# Fitting a nanobody to a carrier domain

How does a binder cover a greasy patch without stranding the polar groups around it? That is the problem posed by this target, a carrier domain-containing protein from Paenibacillaceae. Its largely helical site mixes valines, a methionine and a phenylalanine with amides and acids, which need polar partners if they lose contact with water.

Target sequence: METIQTEQQIQSFLKDRICELLERPGLSEELTIDTQLSEVGMDSVMLVNLMVHIEQHYQIFYEDDELLAENFATIQIITDKIQEKLGLGD

Starting nanobody: QVQLQESGGGLVQPGGSLRLSCAASGTIGDDSILGWYRQAPGKERELVASILIGSTKLYAESVEGRFTISRDNVKNTLYLQMNSLKPEDTAMYYCRDFLKGSWGQGTQVTVSS

Predicted complex (target, then binder):
């Protein structure tokens, strides 16, 4: 049974995972949905790690041509793609 | 590029167990991001289990408690121990090395009474 996810729930999930990957738990209070993740220290390996968390949690699938840095630049960009794959809003 | 070879699939009765193996031609280690996907006919591939950097293991809700992912860094092999198998677990199973972009060719698991 699929769980209904709000935009706010997705953004919170992403913030938690990003803070875990960066090992900076207090950062969640400073992150905005428009923050450039490369500017807070997210590298390509961390982004792949985040992608796996997303696929496993939401049970969605990223095609190889969707694994571009620009598709993971901000929390809002990632949130929009997750919603698209779940069939929520556009 | 790293080549991956899955093995260990087969036909099994409900409640049975199988252990899948994924042998890598290159190195598998603590800095690898690895996973097992499955795909049933007419369905999209789904990520079943994964091991992340930092050795965190994640599972799909449908298999949690029944499947265990592990790796052997000496043998460069990823494993999936599948217990309490159900007909719904019938699928082609694929391993993936996420950082190297590699997929295996798959091994078939069929759970049938």
């Amino acid at each position: 049974m699929e769980t209904i996810q709000t935009e706010q729930q997705i953004q919170s999930f992403l913030k938690d995972r990003i803070c875990e990957l960066l090992e900076r738990p207090g950062l969640s209070e400073e992150l905005t949905i428009d923050t450039q993740l490369s500017e807070v220290g997210m590298d390509s390996v961390m982004l792949v790690n985040l992608m796996v968390h997303i696929e496993q949690h939401y049970q969605i699938f990223y095609e190889d041509d969707e694994l571009l840095a620009e598709n993971f630049a901000t929390i809002q960009i990632i949130t929009d793609k997750i919603q698209e794959k779940l069939g929520l809003g556009d | 590029q790293v080549q991956l070879q899955e093995s260990g699939g087969g036909l099994v009765q409900p409640g049975g167990s199988l252990r899948l193996s994924c042998a890598a031609s290159g190195t598998i280690g603590d800095d690898s991001i690895l996973g097992w996907y499955r795909q049933a006919p007419g369905k999209e591939r789904e990520l079943v289990a994964s091991i992340l950097i930092g050795s965190t293991k994640l599972y799909a809700e449908s298999v949690e408690g029944r499947f265990t992912i592990s790796r052997d860094n000496v043998k460069n092999t990823l494993y999936l121990q599948m217990n309490s198998l159900k007909p719904e677990d019938t699928a082609m199973y694929y391993c993936r090395d996420f950082l190297k972009g590699s997929w295996g060719q798959g091994t078939q698991v069929t759970v049938s009474s």

All structures and binding effects here are computational predictions, not measurements. Numbering runs sequentially along each chain, without an antibody numbering scheme. Every mutation is in the binder, and each mutant is built on and compared with the baseline, the best design so far.

## Mutant 1

Binder I33 (CDR1) lies against target V48 and N49. In CDR2, I53 grazes target V45 and N49, and L58 meets target H53 and Q56. R96 (CDR3) forms a salt bridge with target D64. Does combining I33Q, I53S, L58H and R96N enhance predicted affinity?

No, it is greatly diminished, and no reliable pose emerges. Losing hydrophobic surface and a charge pair together may be too costly.

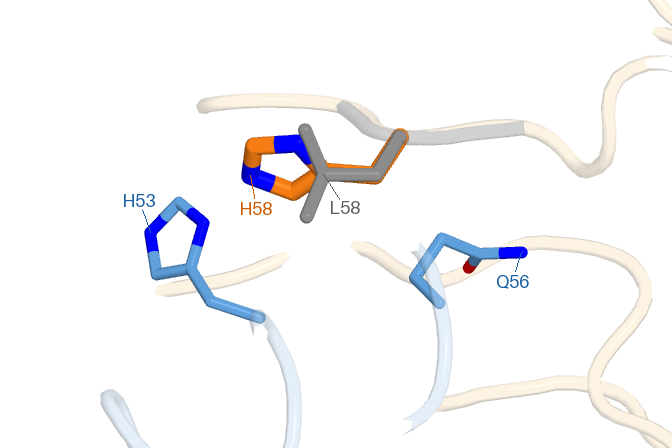
L58H near target H53 and Q56, overlaid on the baseline pose, with the old side chain gray, the new one orange and target residues blue. Dashes in these pictures mark polar contacts in a single prediction; the discussion ignores those that don't recur across predictions.

## Mutant 2

In CDR2, binder S50 hydrogen-bonds to target Q56, which Y59 brushes, while I53 skims target V45 and N49. L99 (CDR3) covers target V45 and V48. With S50Y, I53V, Y59V and L99G, would the complex be more or less stable?

Much less stable, by prediction, with no dependable placement. Tyrosine may crowd position 50, while glycine would leave the target valines uncovered.

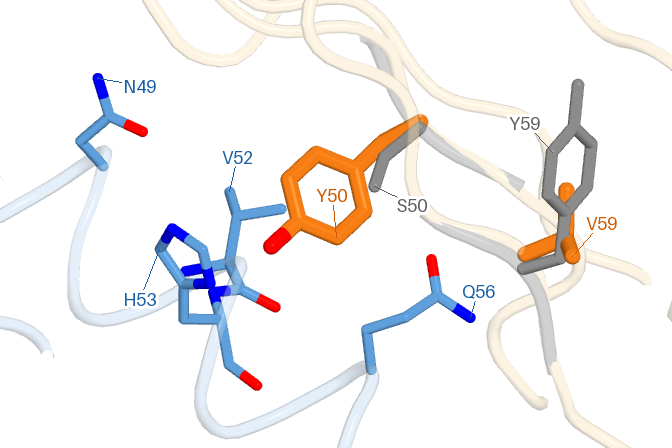
S50Y and Y59V, overlaid on the baseline pose, with target N49, V52, H53 and Q56.

## Mutant 3

Binder F98 (CDR3) rests on target M51 and V52, while I28, G54 and G101 make no lasting contact. What do I28L, G54A, F98Y and G101L do to affinity?

They are predicted to raise it, and this mutant becomes the baseline. Y98 also reaches target V48, and L101 settles against target D64; L28 and A54 stay clear. Framework L47 trades its backbone hydrogen bonds for packing on target V52. Wider CDR3 coverage may explain the gain, though no mutation is isolated.

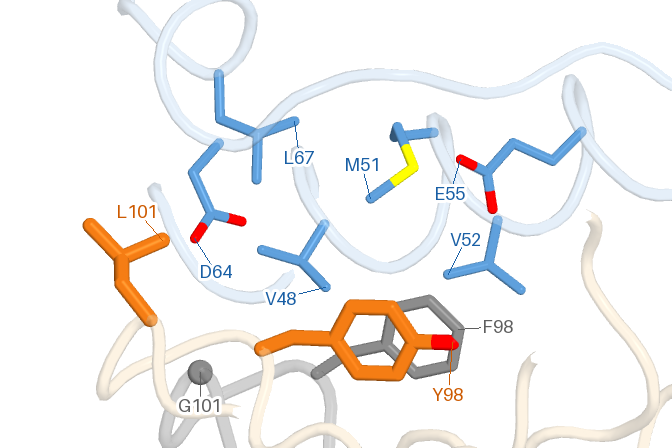
F98Y and G101L with target V48, M51, V52, E55, D64 and L67.

## Mutant 4

Binder S50 now only brushes target V52, and L101 leans on target D64. Would S50N with L101Q strengthen the grip?

No, the predicted grip is far weaker. Yet N50 presses on target V52, and Q101 keeps contact with D64 and hydrogen-bonds to its backbone. These contacts do not explain the loss, though burying an amide against valine may carry a cost.

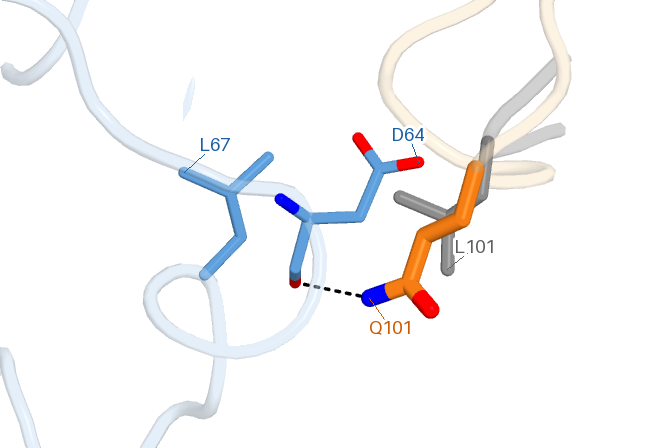
L101Q with target D64 and L67.

## Mutant 5

Binder I53 now sits against target V45 and N49, with S50 at the edge of target V52. Does S50F with I53V strengthen the binder's hold?

No, predicted binding gets weaker. F50 spreads over target V48, N49 and V52, but V53 loses contact, and binder L52 leaves target N49 and V52. The ring may be displacing its neighbor.

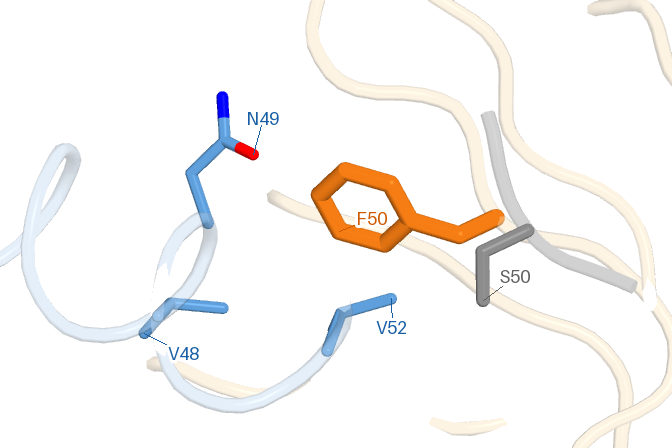
S50F with target V48, N49 and V52.

## Mutant 6

In CDR2, binder L52 contacts target N49 and V52, and I53 contacts target V45 and N49. Does L52V with I53S enhance affinity?

Yes, predicted affinity is enhanced, and both mutations enter the baseline. The new valine keeps the leucine's partners, S53 just grazes target N49, and binder R96 adds a salt bridge to target E55. Smaller side chains may let this loop seat more comfortably.

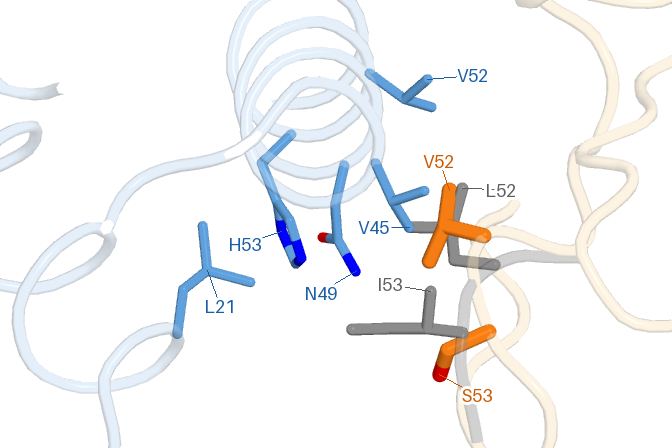
L52V and I53S with target V45, N49, V52 and H53.

## Mutant 7

Binder S32 (CDR1) has no stable contact, while Y98 covers target V48, M51 and V52. With S32A and Y98F, would the complex be more or less stable?

Much less stable, the prediction says. A32 stays clear and F98 loses target V48. Binder L47 leaves target V52 and regains its original backbone hydrogen bonds. Removing the hydroxyl may return the binder toward its starting fit.

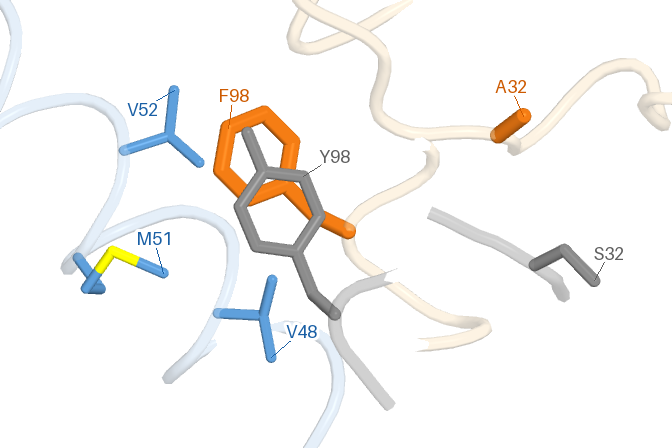
Y98F and S32A with target V48, M51 and V52.

## Mutant 8

Binder G29, D31 and S32 in CDR1 and S55 in CDR2 have no persistent target partners. What do G29A, D31F, S32A and S55T do to affinity?

They leave predicted affinity about where it was, so the baseline stands. None of the replacements engages the target, which probably explains the tolerance.

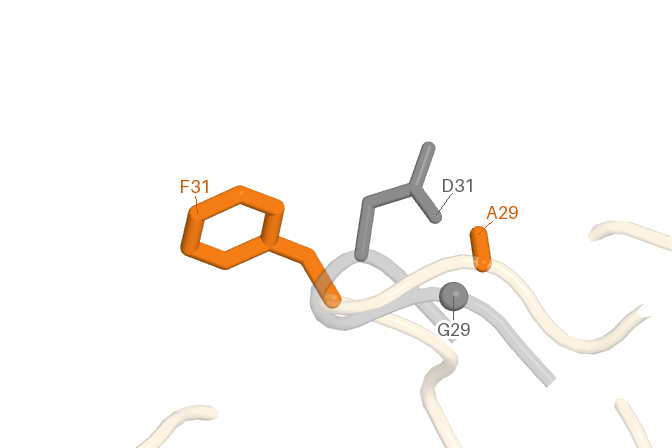
D31F and G29A, with no target residue near enough to be drawn.

## Mutant 9

Binder S50 skims target V52, and L99 lightly touches target S44, V45 and V48. Would S50E with L99Y strengthen the grip?

No, the predicted grip weakens sharply and no credible pose is found. A charge beside valine and a bulky ring at 99 are both plausible culprits.

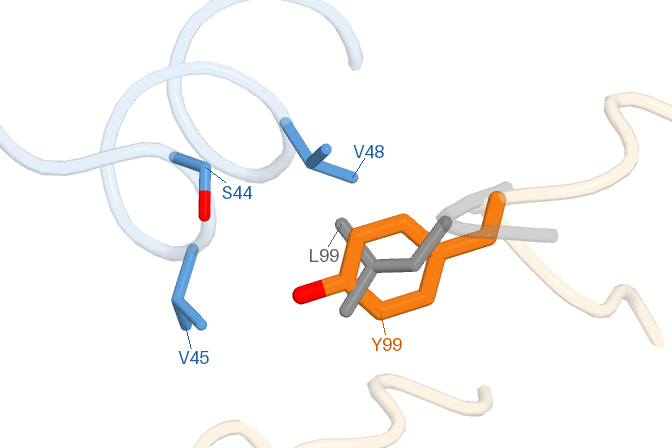
L99Y with target S44, V45 and V48.

## Mutant 10

Binder V52 meets target N49 and V52, and Y98 spans target V48, M51 and V52. Does V52L with Y98F strengthen the hold?

No, predicted binding gets much weaker. Both replacements keep their partners, and L52 adds target H53, but binder L47 and L58 come off target V52. L47 shifts as in mutant 7, pointing to the shared F98.

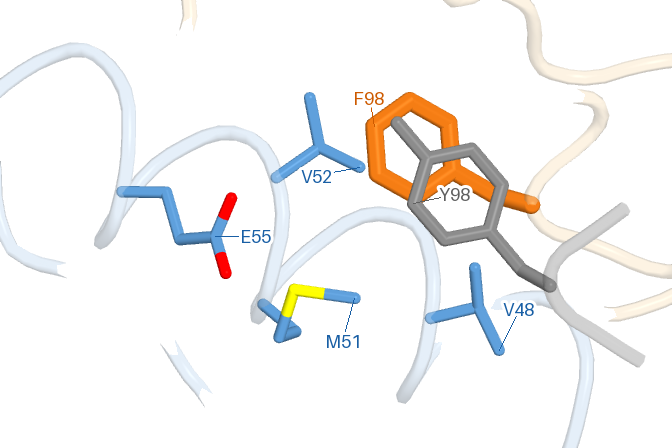
Y98F with target V48, M51, V52 and E55.

## Mutant 11

Binder Y59 hydrogen-bonds through its backbone to target Q56. R96 pairs with target E55 and D64 and bonds to the backbone of target Y62. Does Y59I with R96D enhance affinity?

No, predicted affinity drops steeply, leaving no trustworthy pose. Aspartate would face two acids, so repulsion is a likely cause, although Y59I may contribute.

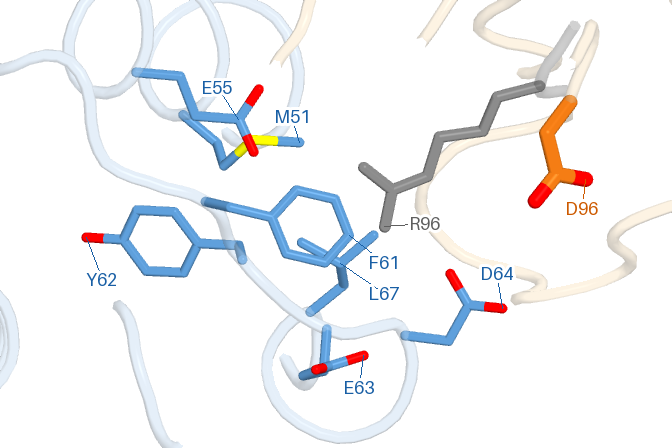
R96D, overlaid on the baseline pose, with target E55, Y62 and D64 among its neighbors.

## Mutant 12

Binder L58 lies on target V52 and H53, and L101 on target D64. With L58F and L101N, would the complex be more or less stable?

It is predicted to be far less stable. F58 adds target Q56, while N101 merely grazes target D64 and L67. Binder E44 leaves target F61, L47 leaves target V52, and R96 loses target E55. The larger ring may push the framework away.

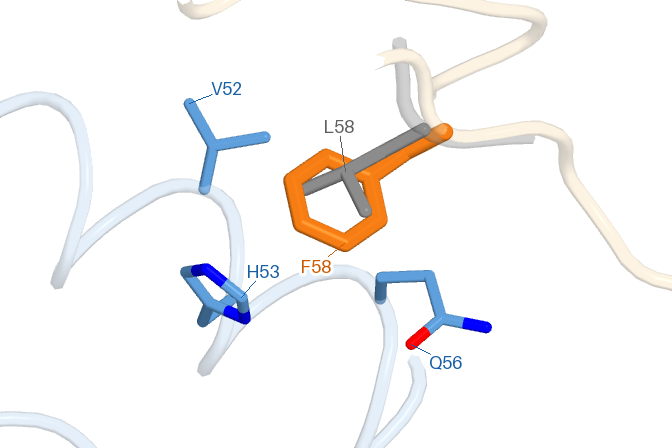
L58F with target V52, H53 and Q56.

## Mutant 13

Binder Y98 covers target V48, M51 and V52, while S32 has no regular partner. What do S32A and Y98Q do to affinity?

Predicted affinity hardly moves, and the baseline stays. Q98 only brushes target V48 and V52, and binder R96 loses target E55 and Y62. Mutant 7 differs only by having phenylalanine here, so glutamine outperforms it, and extensive packing at 98 seems unnecessary.

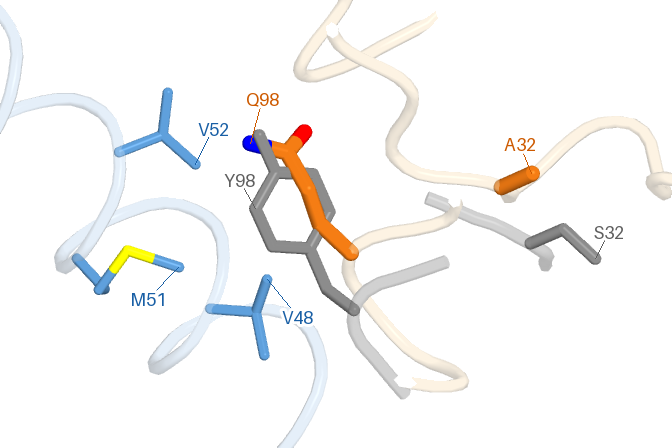
Y98Q and S32A with target V48, M51 and V52.

## Mutant 14

Binder I33 rests on target V45 and V48, and S50 just reaches target V52. Would I33R with S50T strengthen the grip?

No, the modelled grip weakens. R33 keeps only target V45. T50 packs against target V52, but binder L47 and V52 lose that residue. Arginine probably suits the valines poorly, and even threonine may crowd its neighbors.

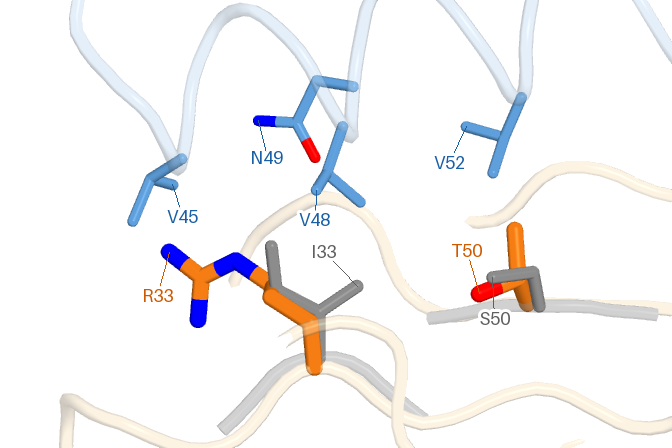
I33R and S50T with target V45, V48, N49 and V52.

## Mutant 15

In CDR3, binder Y98 contacts target V48, M51 and V52, and L99 skims target S44, V45 and V48. Does Y98F with L99M strengthen the hold?

No, computed binding gets far weaker. F98 keeps those partners and M99 lies closer against target V45 and V48, yet binder L47 again swaps target V52 for a backbone bond to target Q56. The recurring shift implicates F98 and leaves methionine's effect unclear.

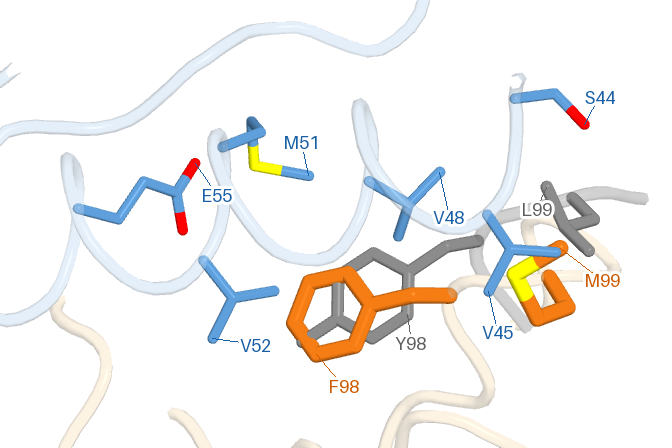
Y98F and L99M with target V45, V48, M51 and V52.

## Mutant 16

Binder S50 grazes target V52, and Y59's backbone bonds to target Q56. L99 brushes target S44, V45 and V48, and L101 meets target D64. Does combining S50I, Y59F, L99Q and L101G enhance affinity?

No, predicted affinity is greatly diminished, without a convincing pose. Added bulk at 50 and the loss of both leucines could each contribute.

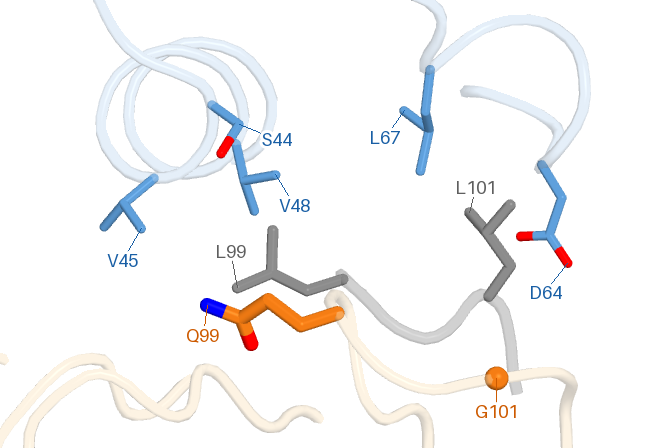
L101G and L99Q, overlaid on the baseline pose, with target V45, V48, D64 and L67.

## Mutant 17

In CDR2, binder S53 lightly touches target N49, and L58 sits on target V52 and H53. With S53N and L58F, would the complex be more or less stable?

Far less stable, as modelled. N53 still only grazes target N49, and F58 adds target Q56. As in mutant 12, framework E44 and L47 lose target F61 and V52 respectively, strengthening the suspicion that this ring is too large.

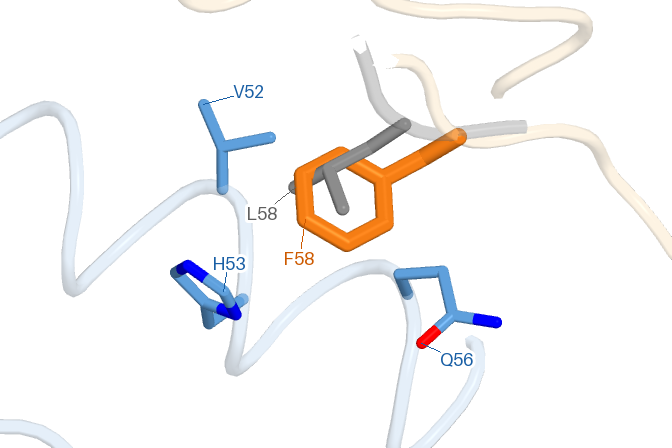
L58F with target V52, H53 and Q56.

## Mutant 18

Binder S32 makes no sustained contact, and Y98 lies across target V48, M51 and V52. What do S32A and Y98L do to affinity?

They raise predicted affinity, giving a new baseline. A32 stays clear, L98 touches only target V48, and binder I33 gains target N49. Mutants 7 and 13 also carry S32A, so leucine is what beats phenylalanine and glutamine here. It may offer hydrophobic contact without a ring's bulk.

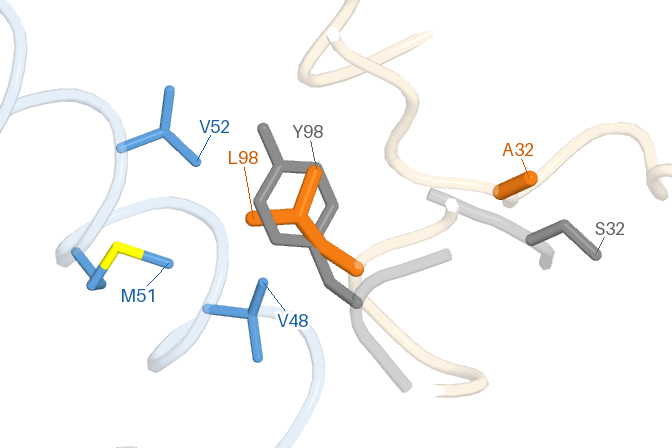
Y98L and S32A with target V48, M51 and V52.

## Mutant 19

Binder I33 meets target V48 and N49, and L98 meets target V48. L58 covers target V52, H53 and Q56, and Y59's backbone bonds to target Q56. Would I33T, L58I, Y59A and L98G strengthen the grip?

No, the predicted grip weakens, so the baseline holds. I58 and A59 preserve their contacts, but T33 loses target N49 and G98 scarcely reaches target V48. Thinner packing around that valine is a plausible reason.

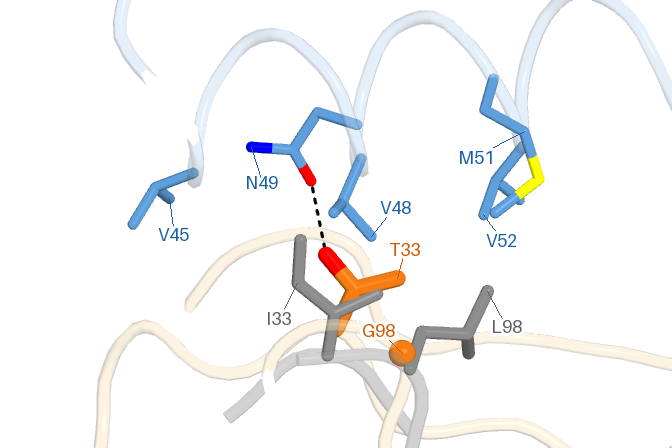
I33T and L98G with target V45, V48, N49, M51 and V52.

## What the target wants

Mutant 18 is the best design, with a confidently modelled interface and far better predicted binding than the start. It carries I28L, S32A, L52V, I53S, G54A, F98L and G101L.

Final nanobody: QVQLQESGGGLVQPGGSLRLSCAASGTLGDDAILGWYRQAPGKERELVASIVSASTKLYAESVEGRFTISRDNVKNTLYLQMNSLKPEDTAMYYCRDLLKLSWGQGTQVTVSS

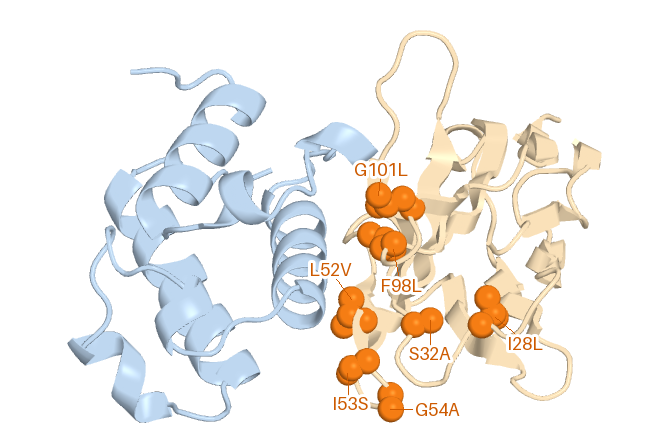
The final complex, with the target pale blue, the binder pale orange and side chains that differ from the start as orange spheres.

The predictions favor moderate aliphatic side chains over the target helix: binder I33, L98 and L99 around target V45 and V48, and binder L47, V52 and L58 around target V52. At the acidic edge, they favor arginine at 96, pairing with target D64, and leucine beside it at 101. Framework Y37, E44, R45 and W103, never varied, surround target F61, with Y37 hydrogen-bonding to target E55 and W103 to target D64. Binder position 59 holds target Q56 through its backbone, which alanine can also do.

The predictions favor keeping serine at 50, since every mutant with a larger residue there fares worse. They also argue against phenylalanine at 58 or 98, removing the positive charge at 96, and glycine or polar replacements at 33 and 99. Most of these lessons rest on combined mutations and remain inferences, but together they favor side chains that let their neighbors stay seated over those that simply touch more of the target.